A proline sits on a helix of shikimate kinase, with a leucine and a serine about a turn further along and a pair of arginines on a neighboring helix. This patch of the enzyme, from Wenzhouxiangella sediminis, is the target of a 63-residue minibinder. All structures here are computed, and every effect on binding is a prediction drawn from them rather than a measurement.

Target sequence: MPERVFLIGPMGSGKTTVGRQLARRLGMDFLDLDLELQARCGVEVAVIFEIEGESGFRQRESALLDELSRRDGLVLATGGGSVLSAENRRMLTERGLVVYLQTSVDQQLKRLERDKQRPLLQAPDRRQRLTELAEQRDPIYLSCADLVVRSSSISPPAMAANVARRIRQHIDGAQVS

Starting binder: MPPFLEEDPERGRVVAVFPREGFDPRTNREYIELYEKYTGLGFELHLMPSDKYYVFKFRRKER

A model of the two together, with the target as the first chain:
Amino acid sequence: MPERVFLIGPMGSGKTTVGRQLARRLGMDFLDLDLELQARCGVEVAVIFEIEGESGFRQRESALLDELSRRDGLVLATGGGSVLSAENRRMLTERGLVVYLQTSVDQQLKRLERDKQRPLLQAPDRRQRLTELAEQRDPIYLSCADLVVRSSSISPPAMAANVARRIRQHIDGAQVS
Amino acid sequence: MPPFLEEDPERGRVVAVFPREGFDPRTNREYIELYEKYTGLGFELHLMPSDKYYVFKFRRKER
Repeated sequence: MPERVFLIGPMGSGKTTVGRQLARRLGMDFLDLDLELQARCGVEVAVIFEIEGESGFRQRESALLDELSRRDGLVLATGGGSVLSAENRRMLTERGLVVYLQTSVDQQLKRLERDKQRPLLQAPDRRQRLTELAEQRDPIYLSCADLVVRSSSISPPAMAANVARRIRQHIDGAQVS
Repeated sequence: MPPFLEEDPERGRVVAVFPREGFDPRTNREYIELYEKYTGLGFELHLMPSDKYYVFKFRRKER
């Protein structure tokens, strides 16, 4: 099994829920980069952005990623924008197995619609904005990924089983050489 | 004009991502220049499957 597994993908891809189940299945620890950042700073990510700006947030994000990506036996879910930093991409690709949970715009819309406290769900252009964001970011996620696994509406434990199978297949293929 | 390009050959990371739509590897000058440069330096091309993109990863042969 790999020593470190990193999950990348957009919001609504299931990184946290699938990641927890994957870690349990692999006998590894689980952390979510954004949740850990919030826990260590004592405030939500939005407050970090407000106080320190985007550059301050990115510095904290990269520092924490540097620490956590060196931990063996860890499944780490990253933030949806973590891959935008070249430094973060280097850490992820050099230190572990990167799994991209690829999610369709339709699935993102379904998951976001259940959150009725989001005024953005009322915007007439929300599909177009998610599509544009996916077009901007999909190449970046693909550039980092060792594995691409389509995220679907199946349960998180079933999705985690799928991811675990793909990871084992990847490792067995690499060892045949 | 690739949607994503990262050239860090010292760290062994050279990745270019082009859209499939409107892309021809025989005529796209940006791709041809990358391919010739890195294969001339001993890098090996690896493709990752994708529906909408060509994902070109150049890796050193020895590892």

The binder meets the patch mainly through four strands. Every substitution is in the binder, and each trial is compared with the working design, the best one so far.

Trial 1. How does predicted binding with F4Y, E6K and M48E compare with the working design?

Result: It falls far short, and the variant has no reliable pose. In the binder's first strand, F4 lies against target R89, P139, I140 and S143, while E6 forms a salt bridge with R89. M48, in the third strand, covers target L142, A145 and V148. The substitutions make two nonpolar contacts more polar and reverse a paired charge, so any could contribute.

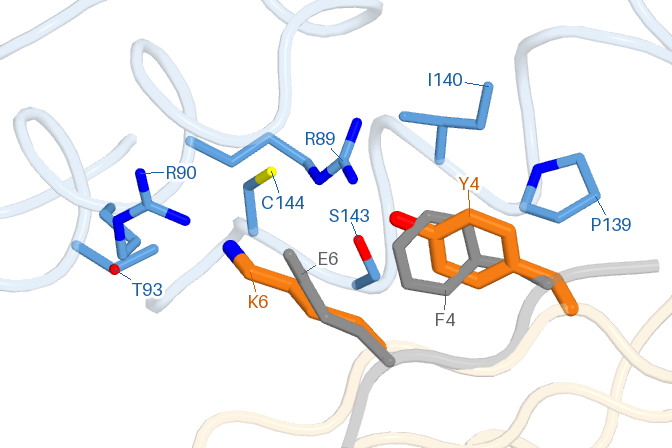
F4Y and E6K laid onto the earlier design's pose near target R89, P139 and S143, with old side chains gray, new ones orange and target residues blue. Here and below, any dashes link polar atoms that lie close in one sampled model; the discussion ignores those that don't recur across predictions.

Trial 2. Can V17F be regarded as beneficial for engaging the target?

Result: No, it is predicted to be highly detrimental. Binder V17, in the second strand, rests on target P139. With phenylalanine the model cannot place the binder convincingly, perhaps because the ring overfills a space suited to valine.

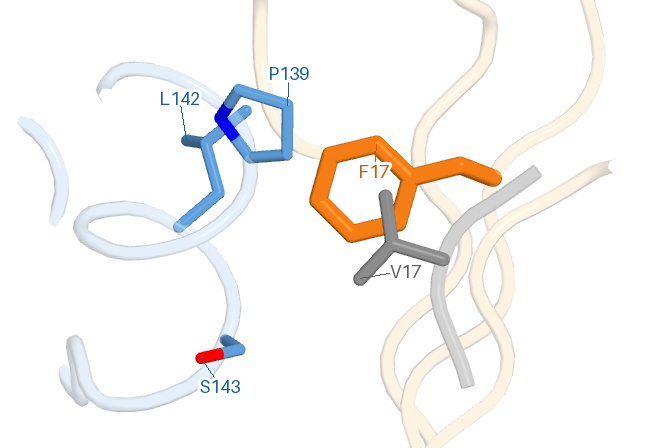
V17F beside target P139, L142 and S143.

Trial 3. Does the Y53F variant lose or gain affinity?

Result: Neither, by prediction, and Y53 stays. This fourth-strand tyrosine touches target D138, P139 and L142. Phenylalanine gives up D138 but keeps the nonpolar partners, suggesting that the hydroxyl adds little.

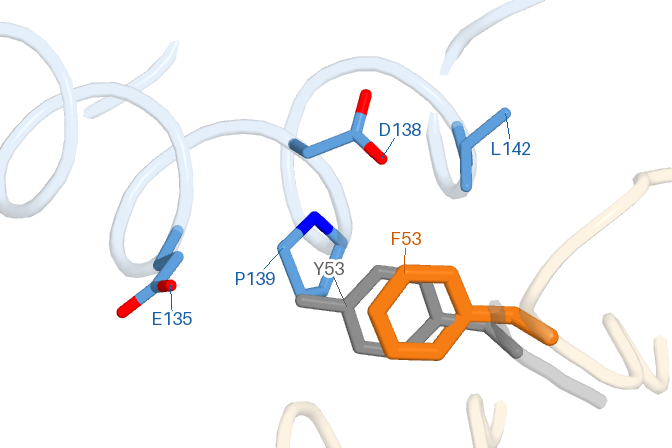
Y53F beside target D138, P139 and L142.

Trial 4. What is the binding consequence of E6T?

Result: Predicted binding is greatly reduced, and no dependable pose emerges. Threonine is short and neutral, so it cannot replace the salt bridge from binder E6 to target R89. That charge pair may help anchor the first strand.

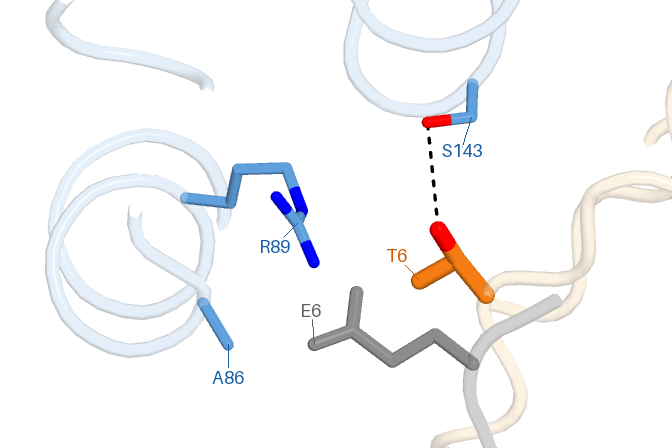
E6T beside target A86, R89 and S143.

Trial 5. Is binding lost with Y53E?

Result: Yes, predicted binding declines, and the binder's placement becomes uncertain. Glutamate removes the ring that covers target P139 and L142 and puts a negative charge near target D138. Both effects are plausibly unfavorable.

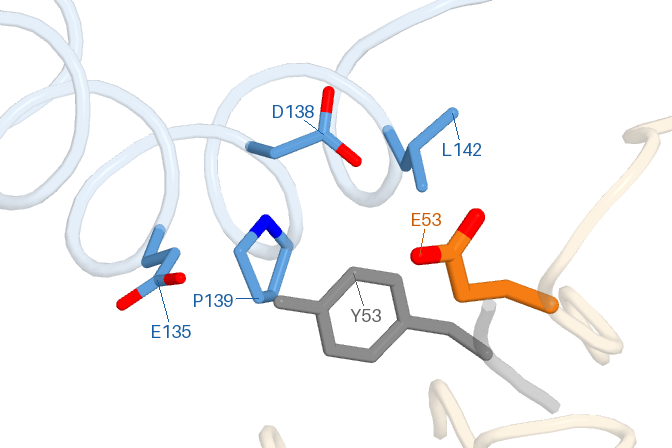
Y53E beside target E135, D138, P139 and L142.

Trial 6. Does F4Y alone retain, exceed or fall short of the working design's binding?

Result: It is predicted to fall short. Binder F4 fits among target P139, I140, S143 and R89, whereas the tyrosine variant finds no clear pose. The added hydroxyl may be hard to accommodate in this close packing.

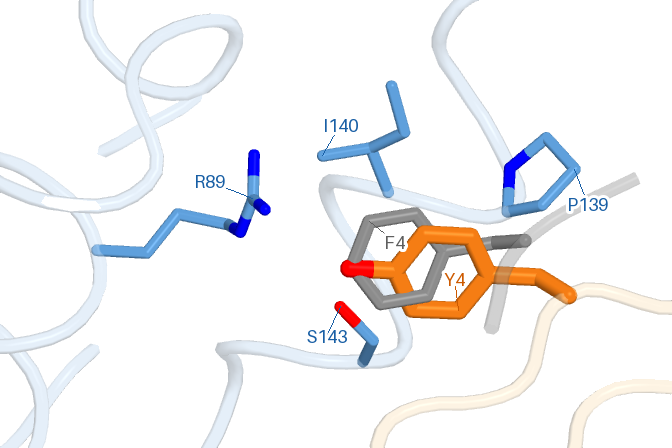
F4Y beside target R89, P139, I140 and S143.

Trial 7. Does P3S benefit engagement of the target?

Result: Yes, it is predicted to be beneficial, and it enters the working design. Proline and serine at this first-strand position both touch target P139, so the contacts do not explain the gain. Serine's freer backbone might let the strand settle better.

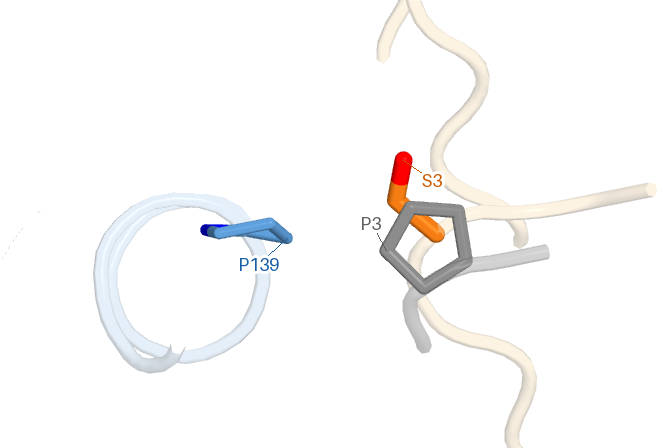
P3S beside target P139.

Trial 8. Do S3M, Y53M and V55F together lose or gain affinity?

Result: They lose a great deal of predicted affinity, leaving no trustworthy pose. Binder S3 and Y53 meet target P139, and Y53 and V55 meet target L142. Two of these side chains grow while the tyrosine ring disappears. Crowding and lost packing are both possible, and the trial cannot separate them.

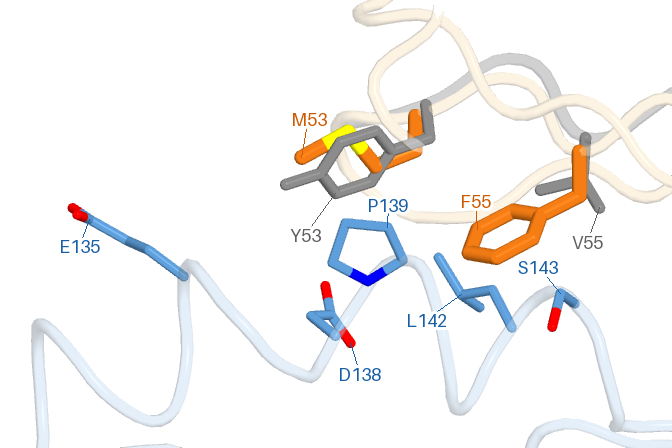
Y53M and V55F laid onto the earlier design's pose near target P139, L142 and S143.

Trial 9. What does R11Y do to binding?

Result: Predicted binding is essentially unaltered, and the substitution is not kept. Binder R11, in a loop, presses against target R90 despite their like charges. Tyrosine keeps the packing, removes the repulsion and adds a hydrogen bond to R90, yet this apparently better chemistry brings no clear gain.

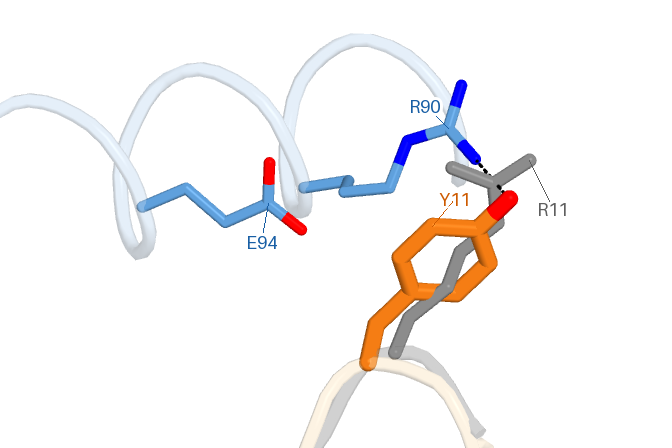
R11Y beside target R90 and E94.

Trial 10. Is binding lost with E6D?

Result: No, it is predicted to be preserved, and the working design stays as it is. The shorter aspartate still forms the salt bridge with target R89, suggesting that charge matters more than length here. Elsewhere, binder R13 loses a hydrogen bond to target S143 and comes to rest on target T93.

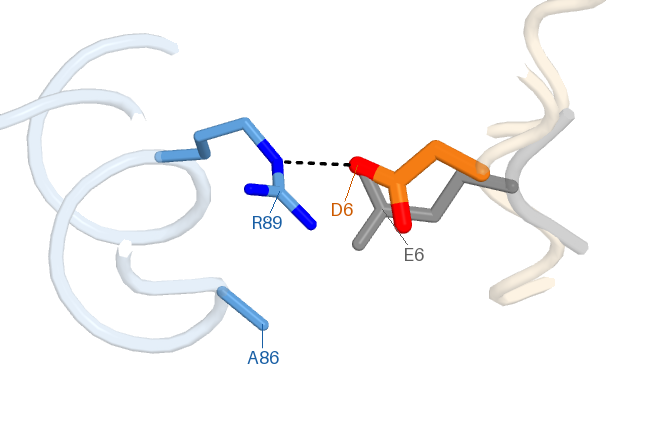
E6D beside target A86 and R89.

Trial 11. How does binding with E6D, D8E and R11Y compare with the working design?

Result: It is predicted to exceed it, and all three are carried forward. Binder D6 keeps the salt bridge to target R89, and Y11 lies against target R90 without arginine's like charge. D8, in the first strand, has no steady target contact, but the longer E8 forms a salt bridge with R90. Since E6D and R11Y are each neutral alone, that bridge is an appealing explanation, though it may depend on the combination.

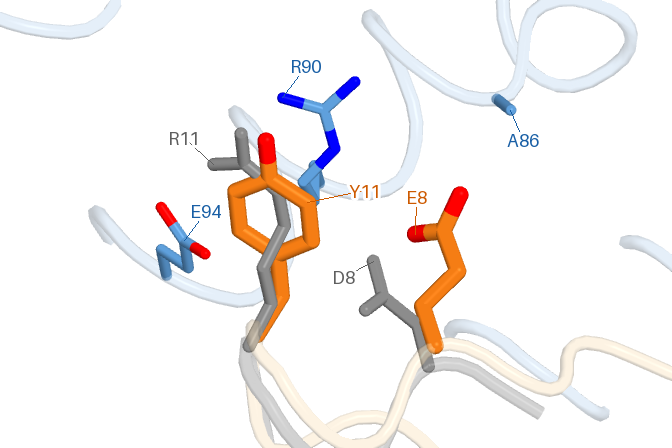
R11Y and D8E beside target A86, R90 and E94.

Trial 12. Can V15Q, M48N and Y53M be regarded as beneficial?

Result: No, together they are predicted to be severely detrimental. Binder Q15, in the second strand, touches target S143 as valine does. N48 trades methionine's packing on target L142, A145 and V148 for a hydrogen bond to the A145 backbone. M53 keeps target L142 but loses P139, and binder R13 loses its hydrogen bond to the S143 backbone. The new polar contact seems a poor exchange for so much nonpolar cover, though no substitution is isolated.

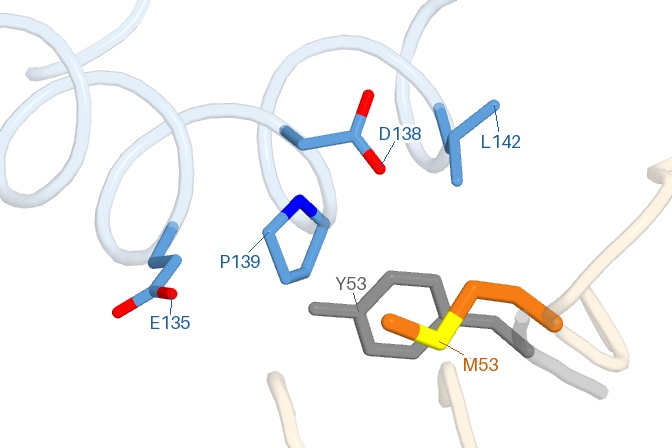
Y53M beside target D138, P139 and L142.

Trial 13. In the current working design, does F4Y lose or gain affinity?

Result: It loses predicted affinity. This time there is a pose to inspect: binder Y4 still packs against target P139, I140 and S143, but hydrogen-bonds to R89 instead of packing on it. Binder V17 also loses touch with S143. Making room for the hydroxyl may disturb the fit by more than the hydrogen bond repays.

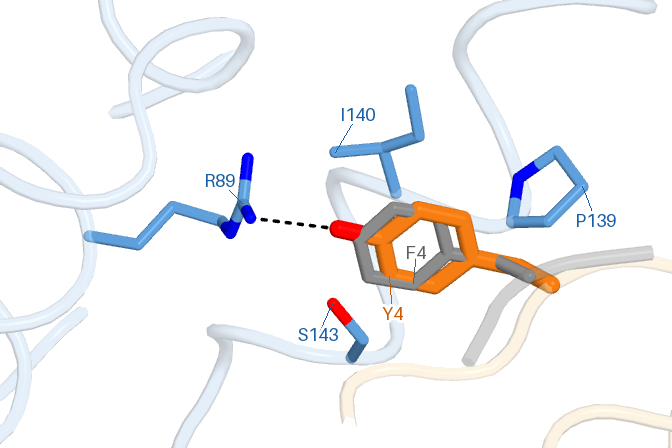
F4Y beside target R89, P139, I140 and S143.

Trial 14. What is the binding consequence of P49E?

Result: Predicted binding is enhanced, and the substitution is kept. Neither residue at this third-strand position touches the target steadily, but its neighbors shift: binder S50 gains contact with target L142, while M48 lets go of target A145. The benefit is probably indirect, perhaps from releasing proline's constraint on the strand.

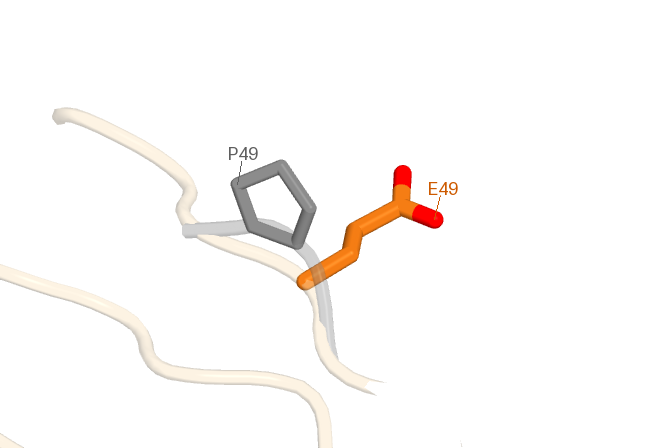
P49E, with no target residue close enough to be drawn.

Trial 15. Is binding lost with E7R, S50E and R63K?

Result: No, predicted binding is gained, and all three join the working design. Binder positions 7, in the first strand, and 63, at the chain's end, have no steady target contact before or after. Where S50 touches only target L142, the longer E50 also reaches target V148, and its charge may suit nearby target R150. Binder R13 also gains packing on target T93. S50E has the most visible role, but the credit belongs to the group.

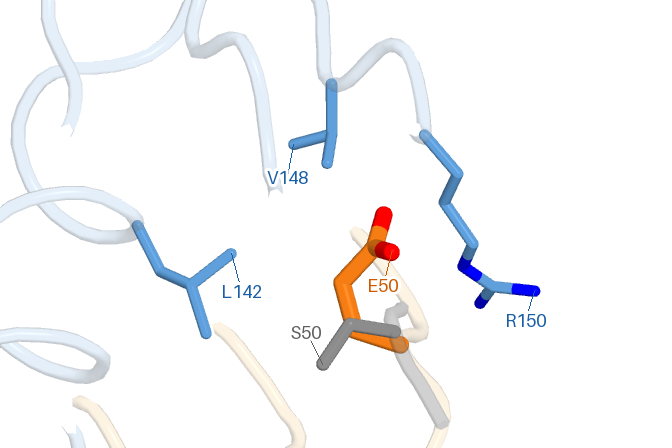
S50E beside target L142, V148 and R150.

Trial 16. Do E8L, Y11F and V17I retain, exceed or fall short of the working design's binding?

Result: They are predicted to fall well short. Binder L8 cannot form the salt bridge to target R90, although F11 still lies against that arginine. I17 adds target L142 to valine's contacts with P139 and S143, while binder F4 loses P139. The missing charge pair and a crowded center are both candidate causes.

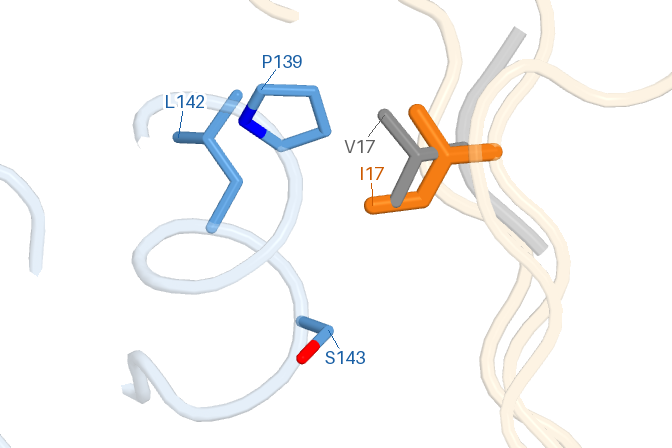
V17I beside target P139, L142 and S143.

Trial 17. Do E8P, V15A and K57L benefit engagement of the target?

Result: No, the set is predicted to be very harmful. Binder P8 loses the salt bridge to target R90, and A15 still touches target S143 with a smaller side chain. In the fourth strand, L57 lacks the amino group through which lysine can hydrogen-bond to the target A145 backbone, and it makes no steady contact. Either lost polar link could matter, as could proline within a strand.

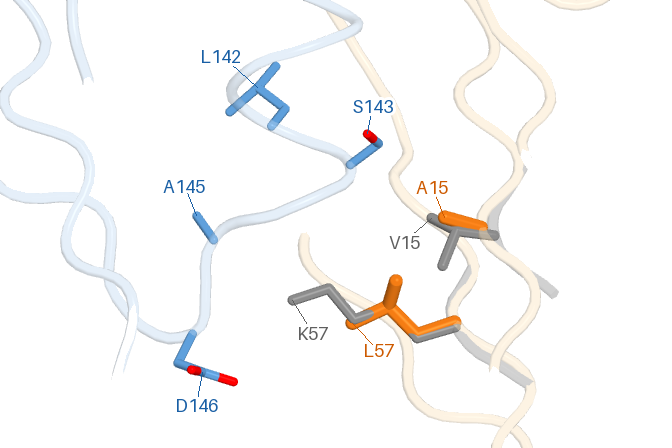
K57L and V15A beside target L142, S143, A145 and D146.

Trial 18. Does the E50R variant lose or gain affinity?

Result: Predicted affinity drops sharply, and the pose is no longer reliable. Binder E50 lies over target L142 and V148, close to target R150. Arginine brings extra bulk and a positive charge that R150 would likely repel.

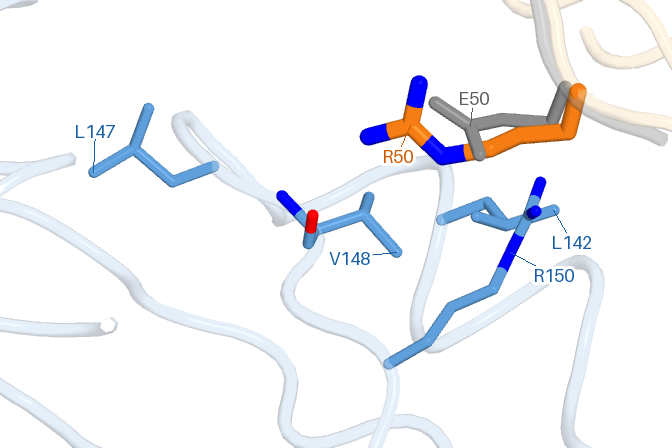
E50R laid onto the earlier design's pose near target L142, V148 and R150.

Trial 19. What does Y53A do to binding?

Result: Predicted binding is reduced. Binder Y53 covers target P139 and L142, while alanine only grazes L142. Taken with the phenylalanine and glutamate variants, this suggests that the ring is what counts.

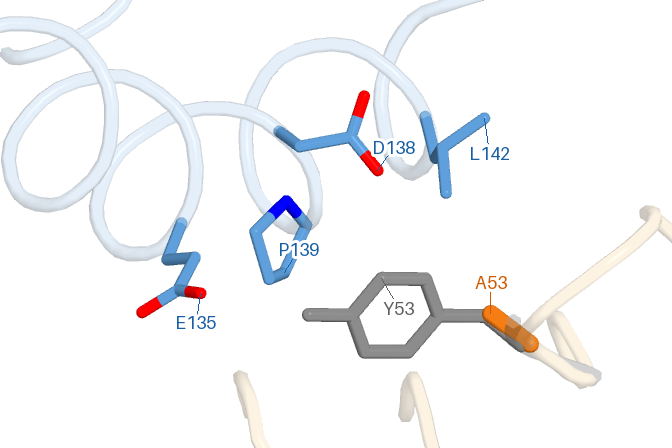
Y53A beside target D138, P139 and L142.

The best design overall comes from trial 15 and carries P3S, E6D, E7R, D8E, R11Y, P49E, S50E and R63K. It is predicted to bind far better than the starting binder, with a confidently modeled interface.

Final binder: MPSFLDREPEYGRVVAVFPREGFDPRTNREYIELYEKYTGLGFELHLMEEDKYYVFKFRRKEK

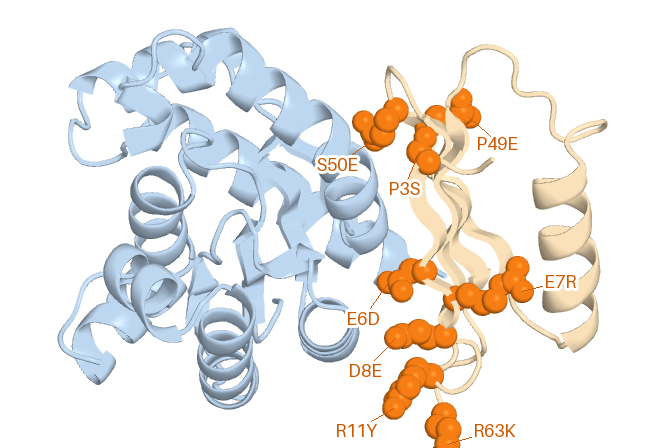
The whole final complex, with the target pale blue, the binder pale orange and side chains that differ from the start as orange spheres.

The predictions favor a closely fitted, mostly nonpolar center over target P139, I140, L142, S143 and V148. On the binder, that means phenylalanine at 4, an aromatic ring at 53 and a compact valine at 17. V15, M48 and V55 complete this surface, though they are changed only in combinations.

Around the center, the predictions favor acids facing the target's arginines: aspartate or glutamate at binder position 6 for R89, glutamate at 8 for R90, with Y11 alongside, and E50 near R150, which forms a salt bridge with binder D51 in the final model. Binder R13 and K57 supply hydrogen bonds to the target backbone at S143 and A145. Serine at 3 and glutamate at 49 are preferred to proline, possibly for backbone freedom.

The predictions argue against a hydroxyl on the ring at binder position 4, a bulky ring at 17, a small or acidic residue at 53, loss of the acid at 6 and a positive charge at 50. A new hydrogen bond does not by itself predict better binding on this target.